# Mutating a nanobody against a DUF2188 protein

The target is a DUF2188 domain-containing protein from Streptosporangiaceae, or possibly one domain of it: MSFDRHLADIAREFPQWTIWRSDAGRWWATRHHPLSDTQRDAGCAMTIDADDPAALREQLRDQEGRNDGHEGGAGESEGCTGPDSP

The starting binder is a 116-residue nanobody: QVQLQESGGGLVQAGGSLRLSCAASGNTSGIGIMGWYRQAPGKEREFVAGIRGSSTAYADSVKGRFTISRDNAKNTVYLQMNSLKPEDTAVYYCAAIDLGRNDAYWGQGTQVTVSS

In silico complex, binder last:
Amino acid sequence: MSFDRHLADIAREFPQWTIWRSDAGRWWATRHHPLSDTQRDAGCAMTIDADDPAALREQLRDQEGRNDGHEGGAGESEGCTGPDSP
Amino acid sequence: QVQLQESGGGLVQAGGSLRLSCAASGNTSGIGIMGWYRQAPGKEREFVAGIRGSSTAYADSVKGRFTISRDNAKNTVYLQMNSLKPEDTAVYYCAAIDLGRNDAYWGQGTQVTVSS
Repeated sequence: MSFDRHLADIAREFPQWTIWRSDAGRWWATRHHPLSDTQRDAGCAMTIDADDPAALREQLRDQEGRNDGHEGGAGESEGCTGPDSP
Repeated sequence: QVQLQESGGGLVQAGGSLRLSCAASGNTSGIGIMGWYRQAPGKEREFVAGIRGSSTAYADSVKGRFTISRDNAKNTVYLQMNSLKPEDTAVYYCAAIDLGRNDAYWGQGTQVTVSS
């Protein structure tokens, strides 16, 4: 399995993150932008890691505040993309 | 607490080279990832290169032209920038990520200006 294809696919899906591998074979993602105080208080991560690309992709979706249309607040963000209005 | 000190920025002609340095001091035992970001006027800060152990990562726009390296004994990371282009003009920031705290430290930035 080509690691470069997995990196390219995830990087394309999450352009605000850099995707890479460590020597131990773990998958890492690092944000392009600093965390704001609001993001830090919400528990957002500057970097994440996972055993495989599917697990990394799921963590990235959680960080980006996936909109899958199920119950919750009316349109408010999941907190880690940094909505700009008070 | 970690302090980052960048150096090596300046004015260079297109096609030229520069080497940036970033020295980390303070309680650096938890720093696992170091890297470089840059910000051009009116643009968002963007990732340039990162290093963790022997593994490196680069933004597509700099692959093949920039090389990140690290001297663990000096807690210093370097960015060798070759074949510089005017679009590389930016303030370059060093970043250090403490993996145990999931926290990033930032330098004050060093200006790189590439003239045509």

Numbering runs sequentially along each chain, and all mutations are in the binder. The structures and binding effects described here are computed, not measured.

The target presents strands bearing Trp20, Trp28 and Thr47, loops containing Asp23, His32 to Pro34 and Met46, and a helix carrying Arg40. The binder's CDR1 and CDR2 cover the tryptophans, with CDR2 also reaching the target's Asp23. CDR3 runs beside the target's Met46 and Arg40, while the framework meets the histidine-containing loop. This starting design is the first lead.

## Ala57→Met + Leu99→Ile

By the model's reckoning, this variant binds more weakly than the current lead. Ala57 in CDR2 rests against the target's Trp20, and Leu99 in CDR3 against its Trp28. The variant cannot be placed reliably, so its contacts are unknown. Methionine may be too long for the space alanine fills.

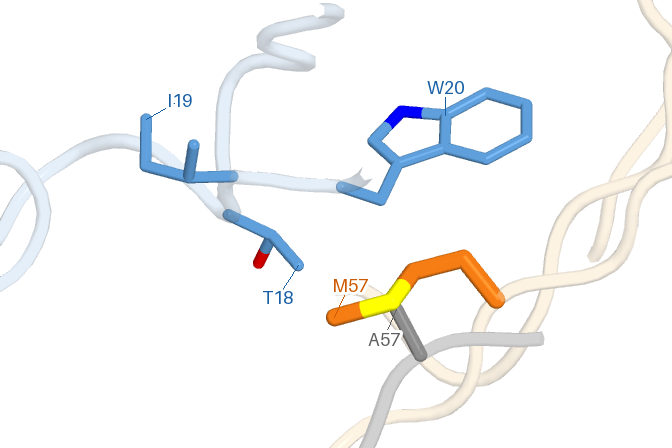
Ala57→Met near target Thr18, Ile19 and Trp20, with the old side chain gray, the new one orange and the target's residues blue. Dashes in these pictures mark polar contacts in a single prediction; some don't hold up in repeat predictions, and the text doesn't count them.

## Ile33→Asn + Ser54→Asn

The model suggests that these mutations likely diminish binding. In the lead, Ile33 of CDR1 lies against the target's Trp20, Trp28 and Thr47, and Ser54 of CDR2 hydrogen-bonds to its Asp23. No dependable pose emerges, but a polar amide is plausibly a poor substitute for isoleucine among aromatic rings.

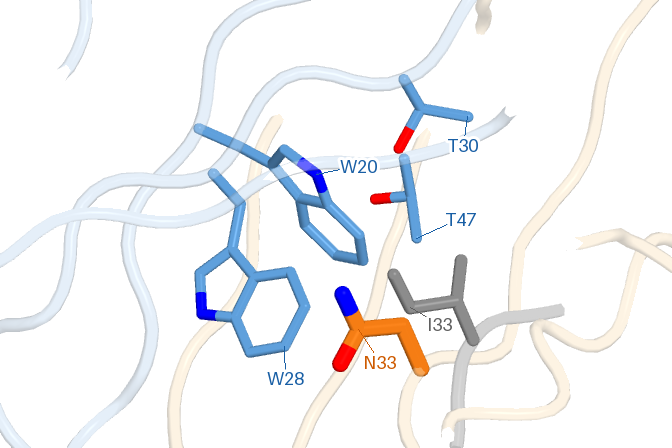
Ile33→Asn beside target Trp20, Trp28, Thr30 and Thr47.

## Ile51→Asp + Asp103→Tyr

With this pair, predicted binding suffers greatly. Ile51 in CDR2 only grazes the target's Trp20, whereas Asp103 in CDR3 forms a salt bridge with its Arg40. The variant's placement is uncertain. Tyrosine cannot supply that negative charge, and aspartate at 51 may disturb a position that usually helps support the nanobody fold.

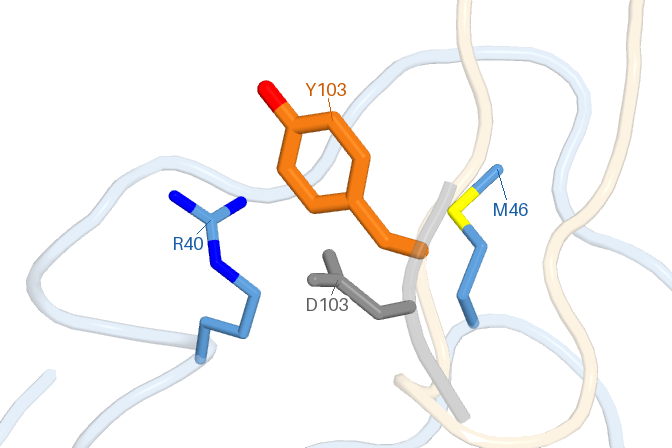
Asp103→Tyr with target Arg40 and Met46.

## Arg52→Gly + Asn102→Trp

This design is computed to be a weaker binder than the current lead. Arg52 in CDR2 lies across both target tryptophans, while Asn102 in CDR3 touches the target's Ala45 and hydrogen-bonds to the backbone of its Met46 and Thr47. The model finds no convincing arrangement. Either losing the side chain at 52 or crowding position 102 could be responsible.

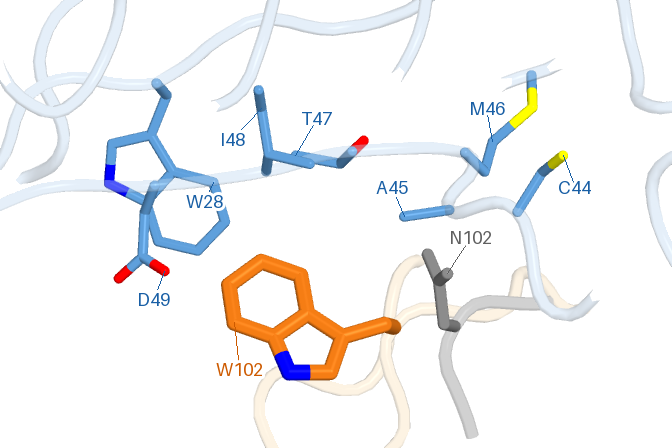
Asn102→Trp near target Trp28 and the stretch from Cys44 to Asp49.

## Ser54→Pro + Ala57→Gly

According to the model, these mutations likely reduce binding. Proline has neither a hydroxyl nor a backbone NH to offer the target's Asp23, and glycine lacks the methyl group that meets its Trp20. Both losses are plausible causes, though the pose is too uncertain to confirm either.

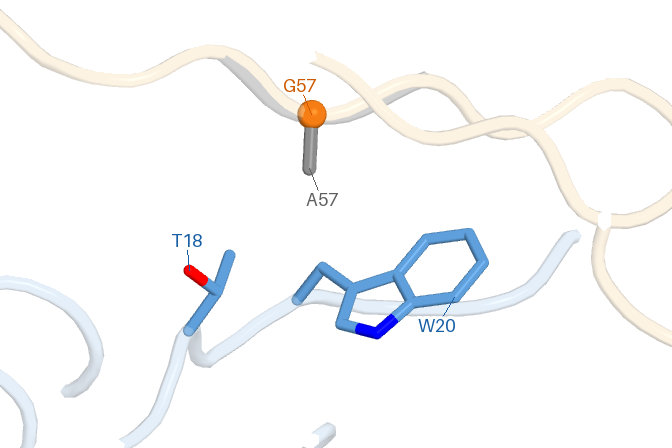
Ala57→Gly near target Thr18 and Trp20, with the variant laid onto the earlier pose.

## Leu99→Val + Asn102→Gly

Here, predicted binding improves. Val99 keeps leucine's contact with the target's Trp28. Gly102 gives up asparagine's interactions but forms a backbone-to-backbone hydrogen bond with the target's Met46, suggesting that a smaller, more flexible residue lets the main chains meet. Elsewhere, the binder's Phe47 gains contact with target Thr30, and its Ile97 loses target Thr47. Both mutations pass into the new lead.

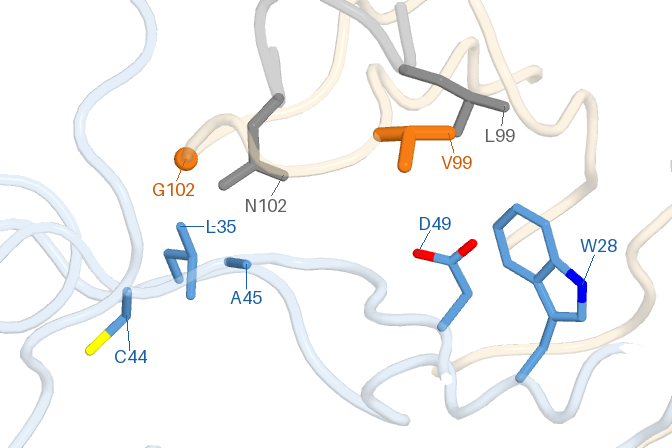
Asn102→Gly and Leu99→Val near target Trp28, Cys44 and Ala45, with the old binder laid onto the new pose.

## Arg101→Asn + Ala104→Gly

By the model's estimate, this variant binds far more weakly than the current lead. Both CDR3 residues make only glancing contacts, Arg101 with the target's Cys44 to Met46 and Ala104 with its Met46. The variant has no trustworthy pose, and such light contacts do not explain so large a loss.

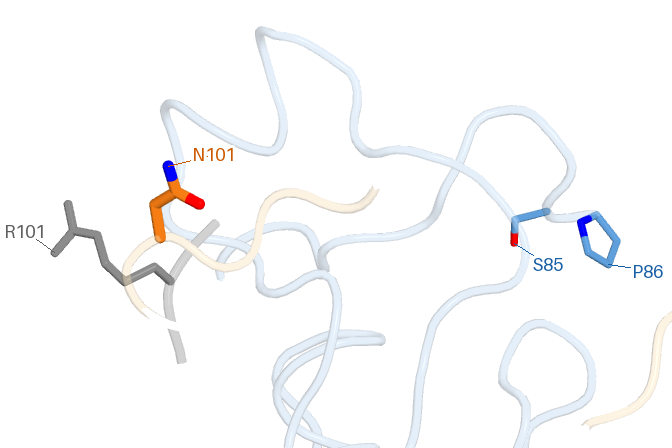
Arg101→Asn with target Ser85 and Pro86.

## Gly50→Leu + Arg52→Lys

The prediction is that these CDR2 mutations likely enhance binding. Gly50 scarcely reaches the target's Trp20, but leucine settles against both Trp20 and Thr30, apparently filling a gap with nonpolar surface. Lys52 retains arginine's contacts with the two tryptophans.

In the framework, Tyr37 gains contact with target Pro34 and Trp106 with target Met46. The binder's Ile33 loses target Thr47, and its Phe47 loses target Thr30. The pair is carried forward in the new lead.

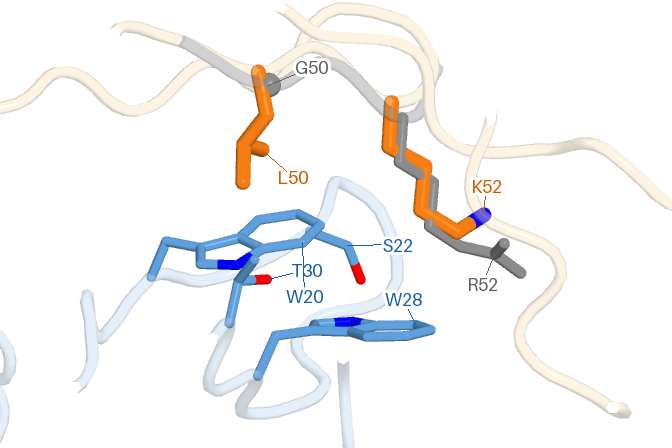
Gly50→Leu and Arg52→Lys beside target Trp20, Ser22, Trp28 and Thr30.

## Leu50→Tyr + Ser54→Gly

With these changes, modelled binding falls sharply, and the complex is poorly defined. Tyrosine's rigid ring may not fit where leucine meets the target's Trp20 and Thr30. Glycine also removes the hydroxyl available to the target's Asp23.

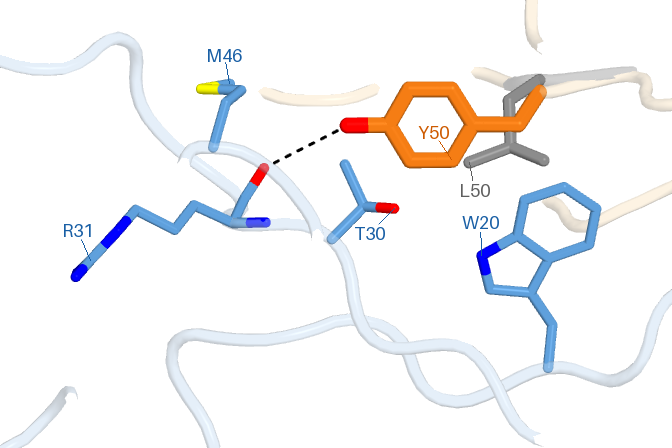
Leu50→Tyr among target Trp20, Thr30, Arg31 and Met46.

## Leu50→Ile + Asp103→Tyr

The model rates this variant a much weaker binder than the current lead. Isoleucine preserves leucine's size but branches nearer the backbone. Tyrosine replaces an aspartate that now touches the target's Leu35 as well as pairing with its Arg40. No reliable pose results. Since Asp103→Tyr also accompanied an earlier large drop, isoleucine may not be at fault.

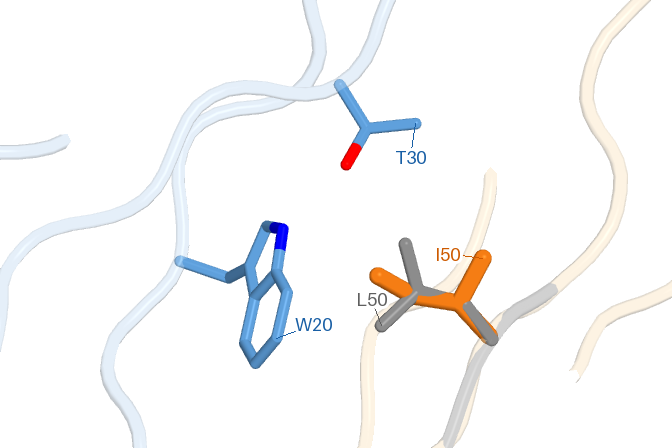
Leu50→Ile near target Trp20 and Thr30, with the variant laid onto the earlier pose.

## Leu50→Ser + Ser54→Thr

From the model's results, this pair likely diminishes binding greatly. Serine offers little nonpolar surface to the target's Trp20 and Thr30. Threonine keeps a hydroxyl for the target's Asp23, but its extra methyl could alter the loop's geometry. The docking is too uncertain to distinguish these explanations.

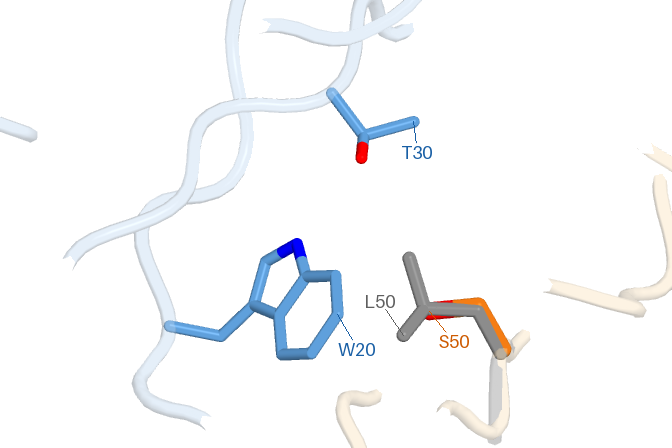
Leu50→Ser near target Trp20 and Thr30, with the variant laid onto the earlier pose.

## Gly102→Asp + Asp103→Asn

Predicted binding suffers with this pair. Asp102 touches the target's Ala45 but loses glycine's backbone bond to Met46. Neutral Asn103 merely brushes the target's Arg40, without the salt bridge or the Leu35 contact. Moving the negative charge one position along CDR3 thus fails to preserve the ion pair.

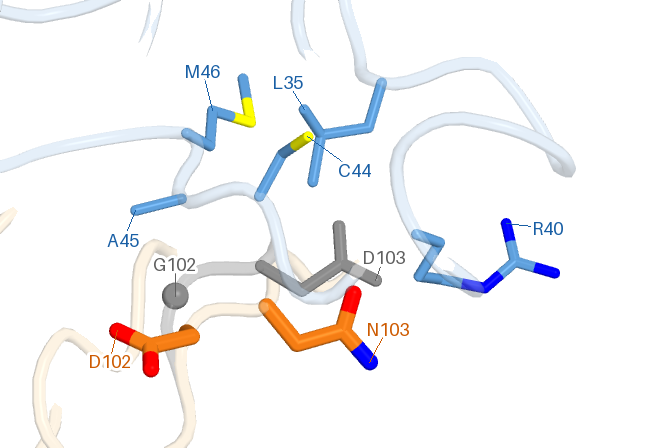
Gly102→Asp and Asp103→Asn near target Leu35, Arg40, Ala45 and Met46.

## Lys52→Ser + Ser54→His

By the model's reckoning, this variant is a stronger binder than the current lead. Ser52 still touches the target's Trp20 but no longer reaches Trp28, and His54 maintains the hydrogen bonding to its Asp23.

The gains appear at other positions. The binder's Ser55 adds a backbone hydrogen bond to target Asp23, and its Ile33 and Ile97 regain target Thr47, although its Tyr37 loses target Pro34. The pair may let the loops seat more closely, and this design becomes the lead.

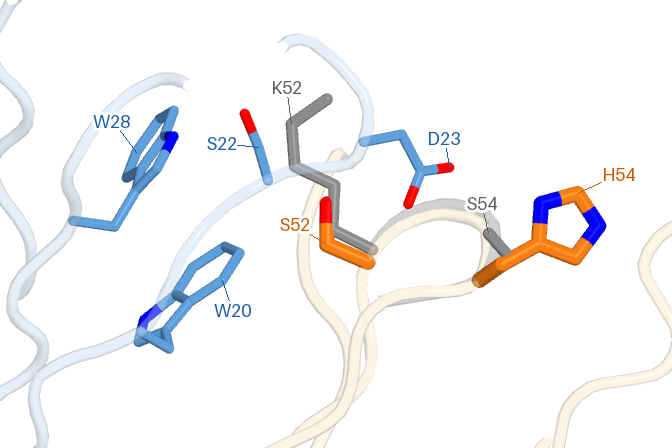
Lys52→Ser and Ser54→His beside target Trp20, Ser22, Asp23 and Trp28.

## Ser52→Leu + His54→Ser

The model indicates that these mutations likely weaken binding. Leu52 reaches both target tryptophans, but Ser54 loses the backbone bond to target Asp23 while remaining hydrogen-bonded to it otherwise. The binder's Ser55 loses its hold on target Trp20 and the Arg21 backbone, and its Ile33 leaves target Thr47. One added contact appears to be outweighed by losses around it.

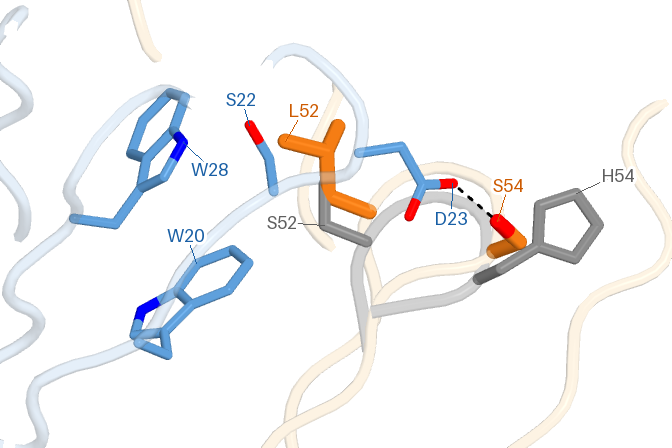
Ser52→Leu and His54→Ser beside target Trp20, Ser22, Asp23 and Trp28.

## Ser52→Leu + Gly53→Asn

In this case, computed binding declines. Leu52 again touches both tryptophans, while Asn53 makes no consistent target contact where glycine skimmed Asp23. The binder's His54 loses its bonds to target Asp23, and its Ile33 again leaves target Thr47. The shared loss hints that leucine shifts the fit, though it is never tested alone.

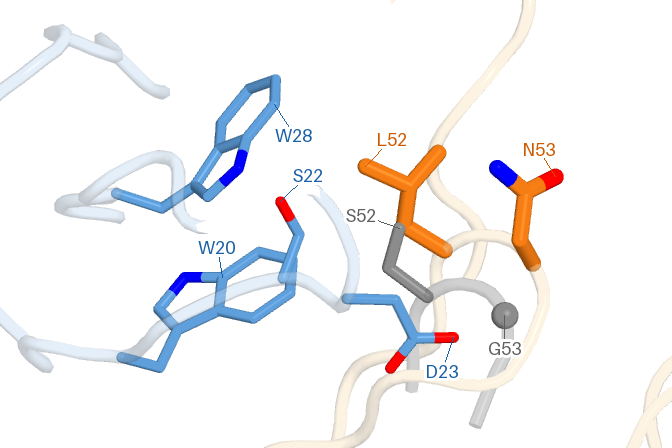
Ser52→Leu and Gly53→Asn near target Trp20, Ser22, Asp23 and Trp28.

## His54→Tyr + Ser55→Leu

This variant is predicted to bind far more weakly than the current lead. Tyr54 hardly meets the target's Asp23. Ser55 had touched the target's Trp20 and Ser22 and hydrogen-bonded to its Arg21 backbone and Asp23, whereas Leu55 simply leans against Ser22 and Asp23. Both positions lose their hydrogen bonds, probably leaving the target's carboxylate poorly satisfied.

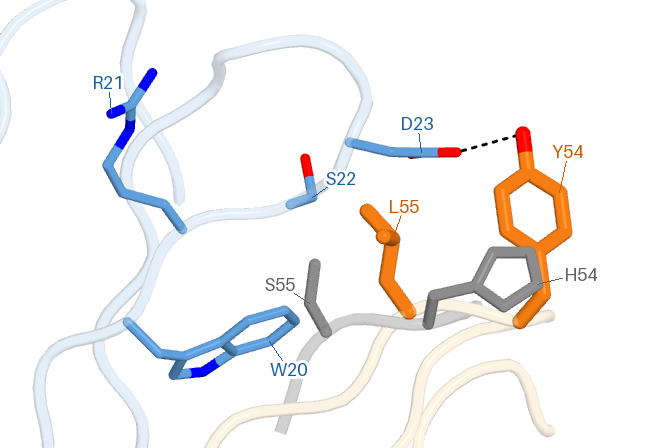
His54→Tyr and Ser55→Leu beside target Trp20, Arg21, Ser22 and Asp23.

## Leu50→Gly + Asp103→Val

From what the model says, this pair likely causes a large loss of binding. Glycine removes the side chain against the target's Trp20 and Thr30, and valine cannot form a salt bridge with its Arg40. No clear pose is found. Earlier leads tolerated Gly50, so the lost charge is a reasonable suspect.

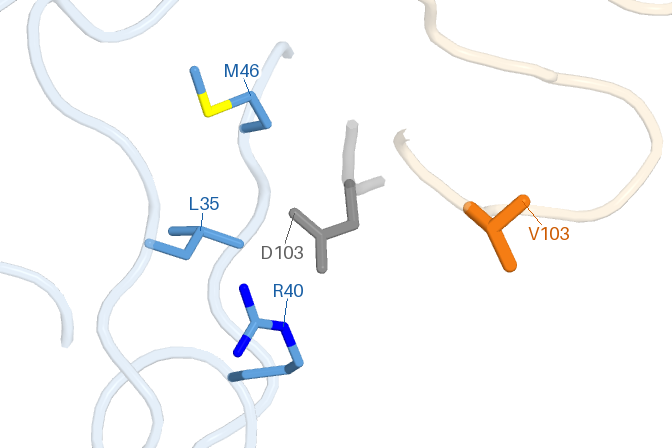
Asp103→Val near target Leu35, Arg40 and Met46, with the variant laid onto the earlier pose.

## Leu50→Lys + Ile97→Leu

Modelled binding suffers badly here, and the binder's position is unresolved. Lysine would bring a charge into leucine's snug site against the target's Trp20 and Thr30. Leucine at 97 changes the branching of a CDR3 side chain that meets the target's Met46 and Thr47. Either could upset the fit.

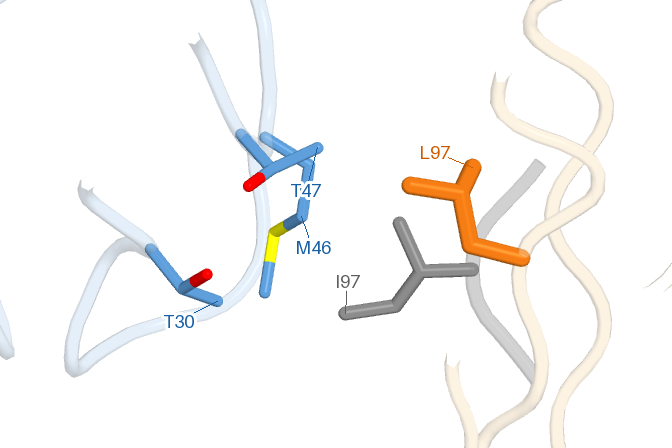
Ile97→Leu near target Thr30, Met46 and Thr47, with the variant laid onto the earlier pose.

## Leu50→Thr + Ser55→Asn

By the model's estimate, this variant is a far weaker binder than the current lead. Threonine is shorter and more polar than the leucine facing the target's Trp20 and Thr30. Asparagine can hydrogen-bond, but may be too long to reproduce serine's bonds to the target's Arg21 and Asp23. Without a credible pose, both explanations remain tentative.

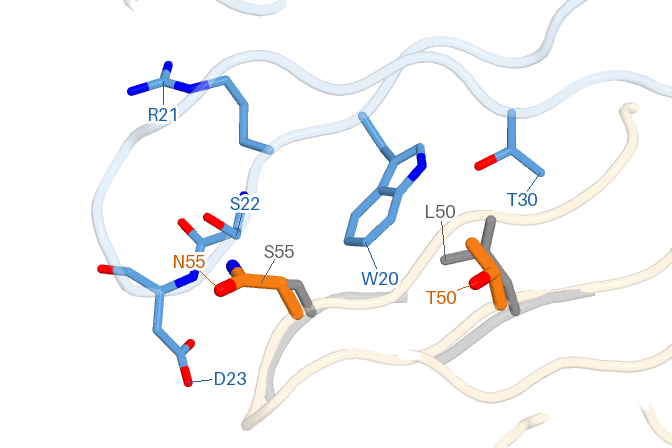
Leu50→Thr and Ser55→Asn near target Trp20, Arg21, Asp23 and Thr30.

## The resulting design

The best design overall is the lead produced by Lys52→Ser + Ser54→His: QVQLQESGGGLVQAGGSLRLSCAASGNTSGIGIMGWYRQAPGKEREFVALISGHSTAYADSVKGRFTISRDNAKNTVYLQMNSLKPEDTAVYYCAAIDVGRGDAYWGQGTQVTVSS

Relative to the start, it carries Gly50→Leu + Arg52→Ser + Ser54→His + Leu99→Val + Asn102→Gly. It is predicted to bind far better, and its interface is modelled with confidence.

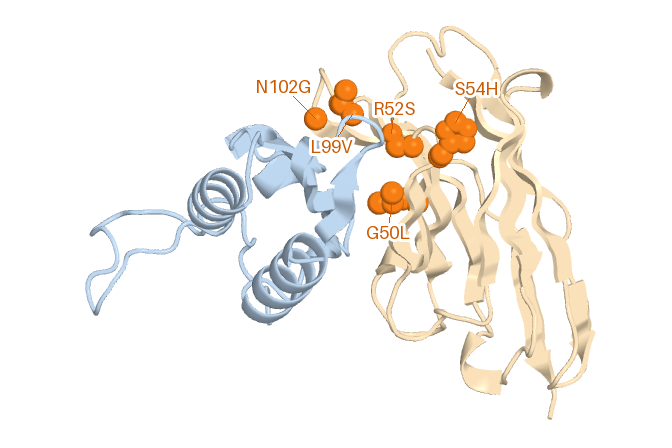
The whole final complex, with the target pale blue, the binder pale orange and the side chains that differ from the start as orange spheres.

## What this target wants from a binder

Because the mutations come in pairs, individual preferences are inferences. The predictions favor compact nonpolar side chains over the target's Trp20, Trp28, Thr30, Met46 and Thr47, supplied by the binder's Ile33, Leu50, Ala57, Ile97 and Val99, with a small serine at 52.

Around this core, they favor precise polar pairing. The binder's His54 and Ser55 hydrogen-bond to target Asp23, its Gly102 meets the backbone of target Met46, and its Asp103 balances target Arg40. Framework residues Tyr37, Glu44, Arg45, Phe47 and Trp106, never varied here, hold the target's Arg31 to Pro34 segment.

The predictions argue against removing the charge at 103, putting polar or charged residues at 33 or 50, enlarging 55 or 102, and adding contacts at 52 at the expense of the neighboring hydrogen bonds.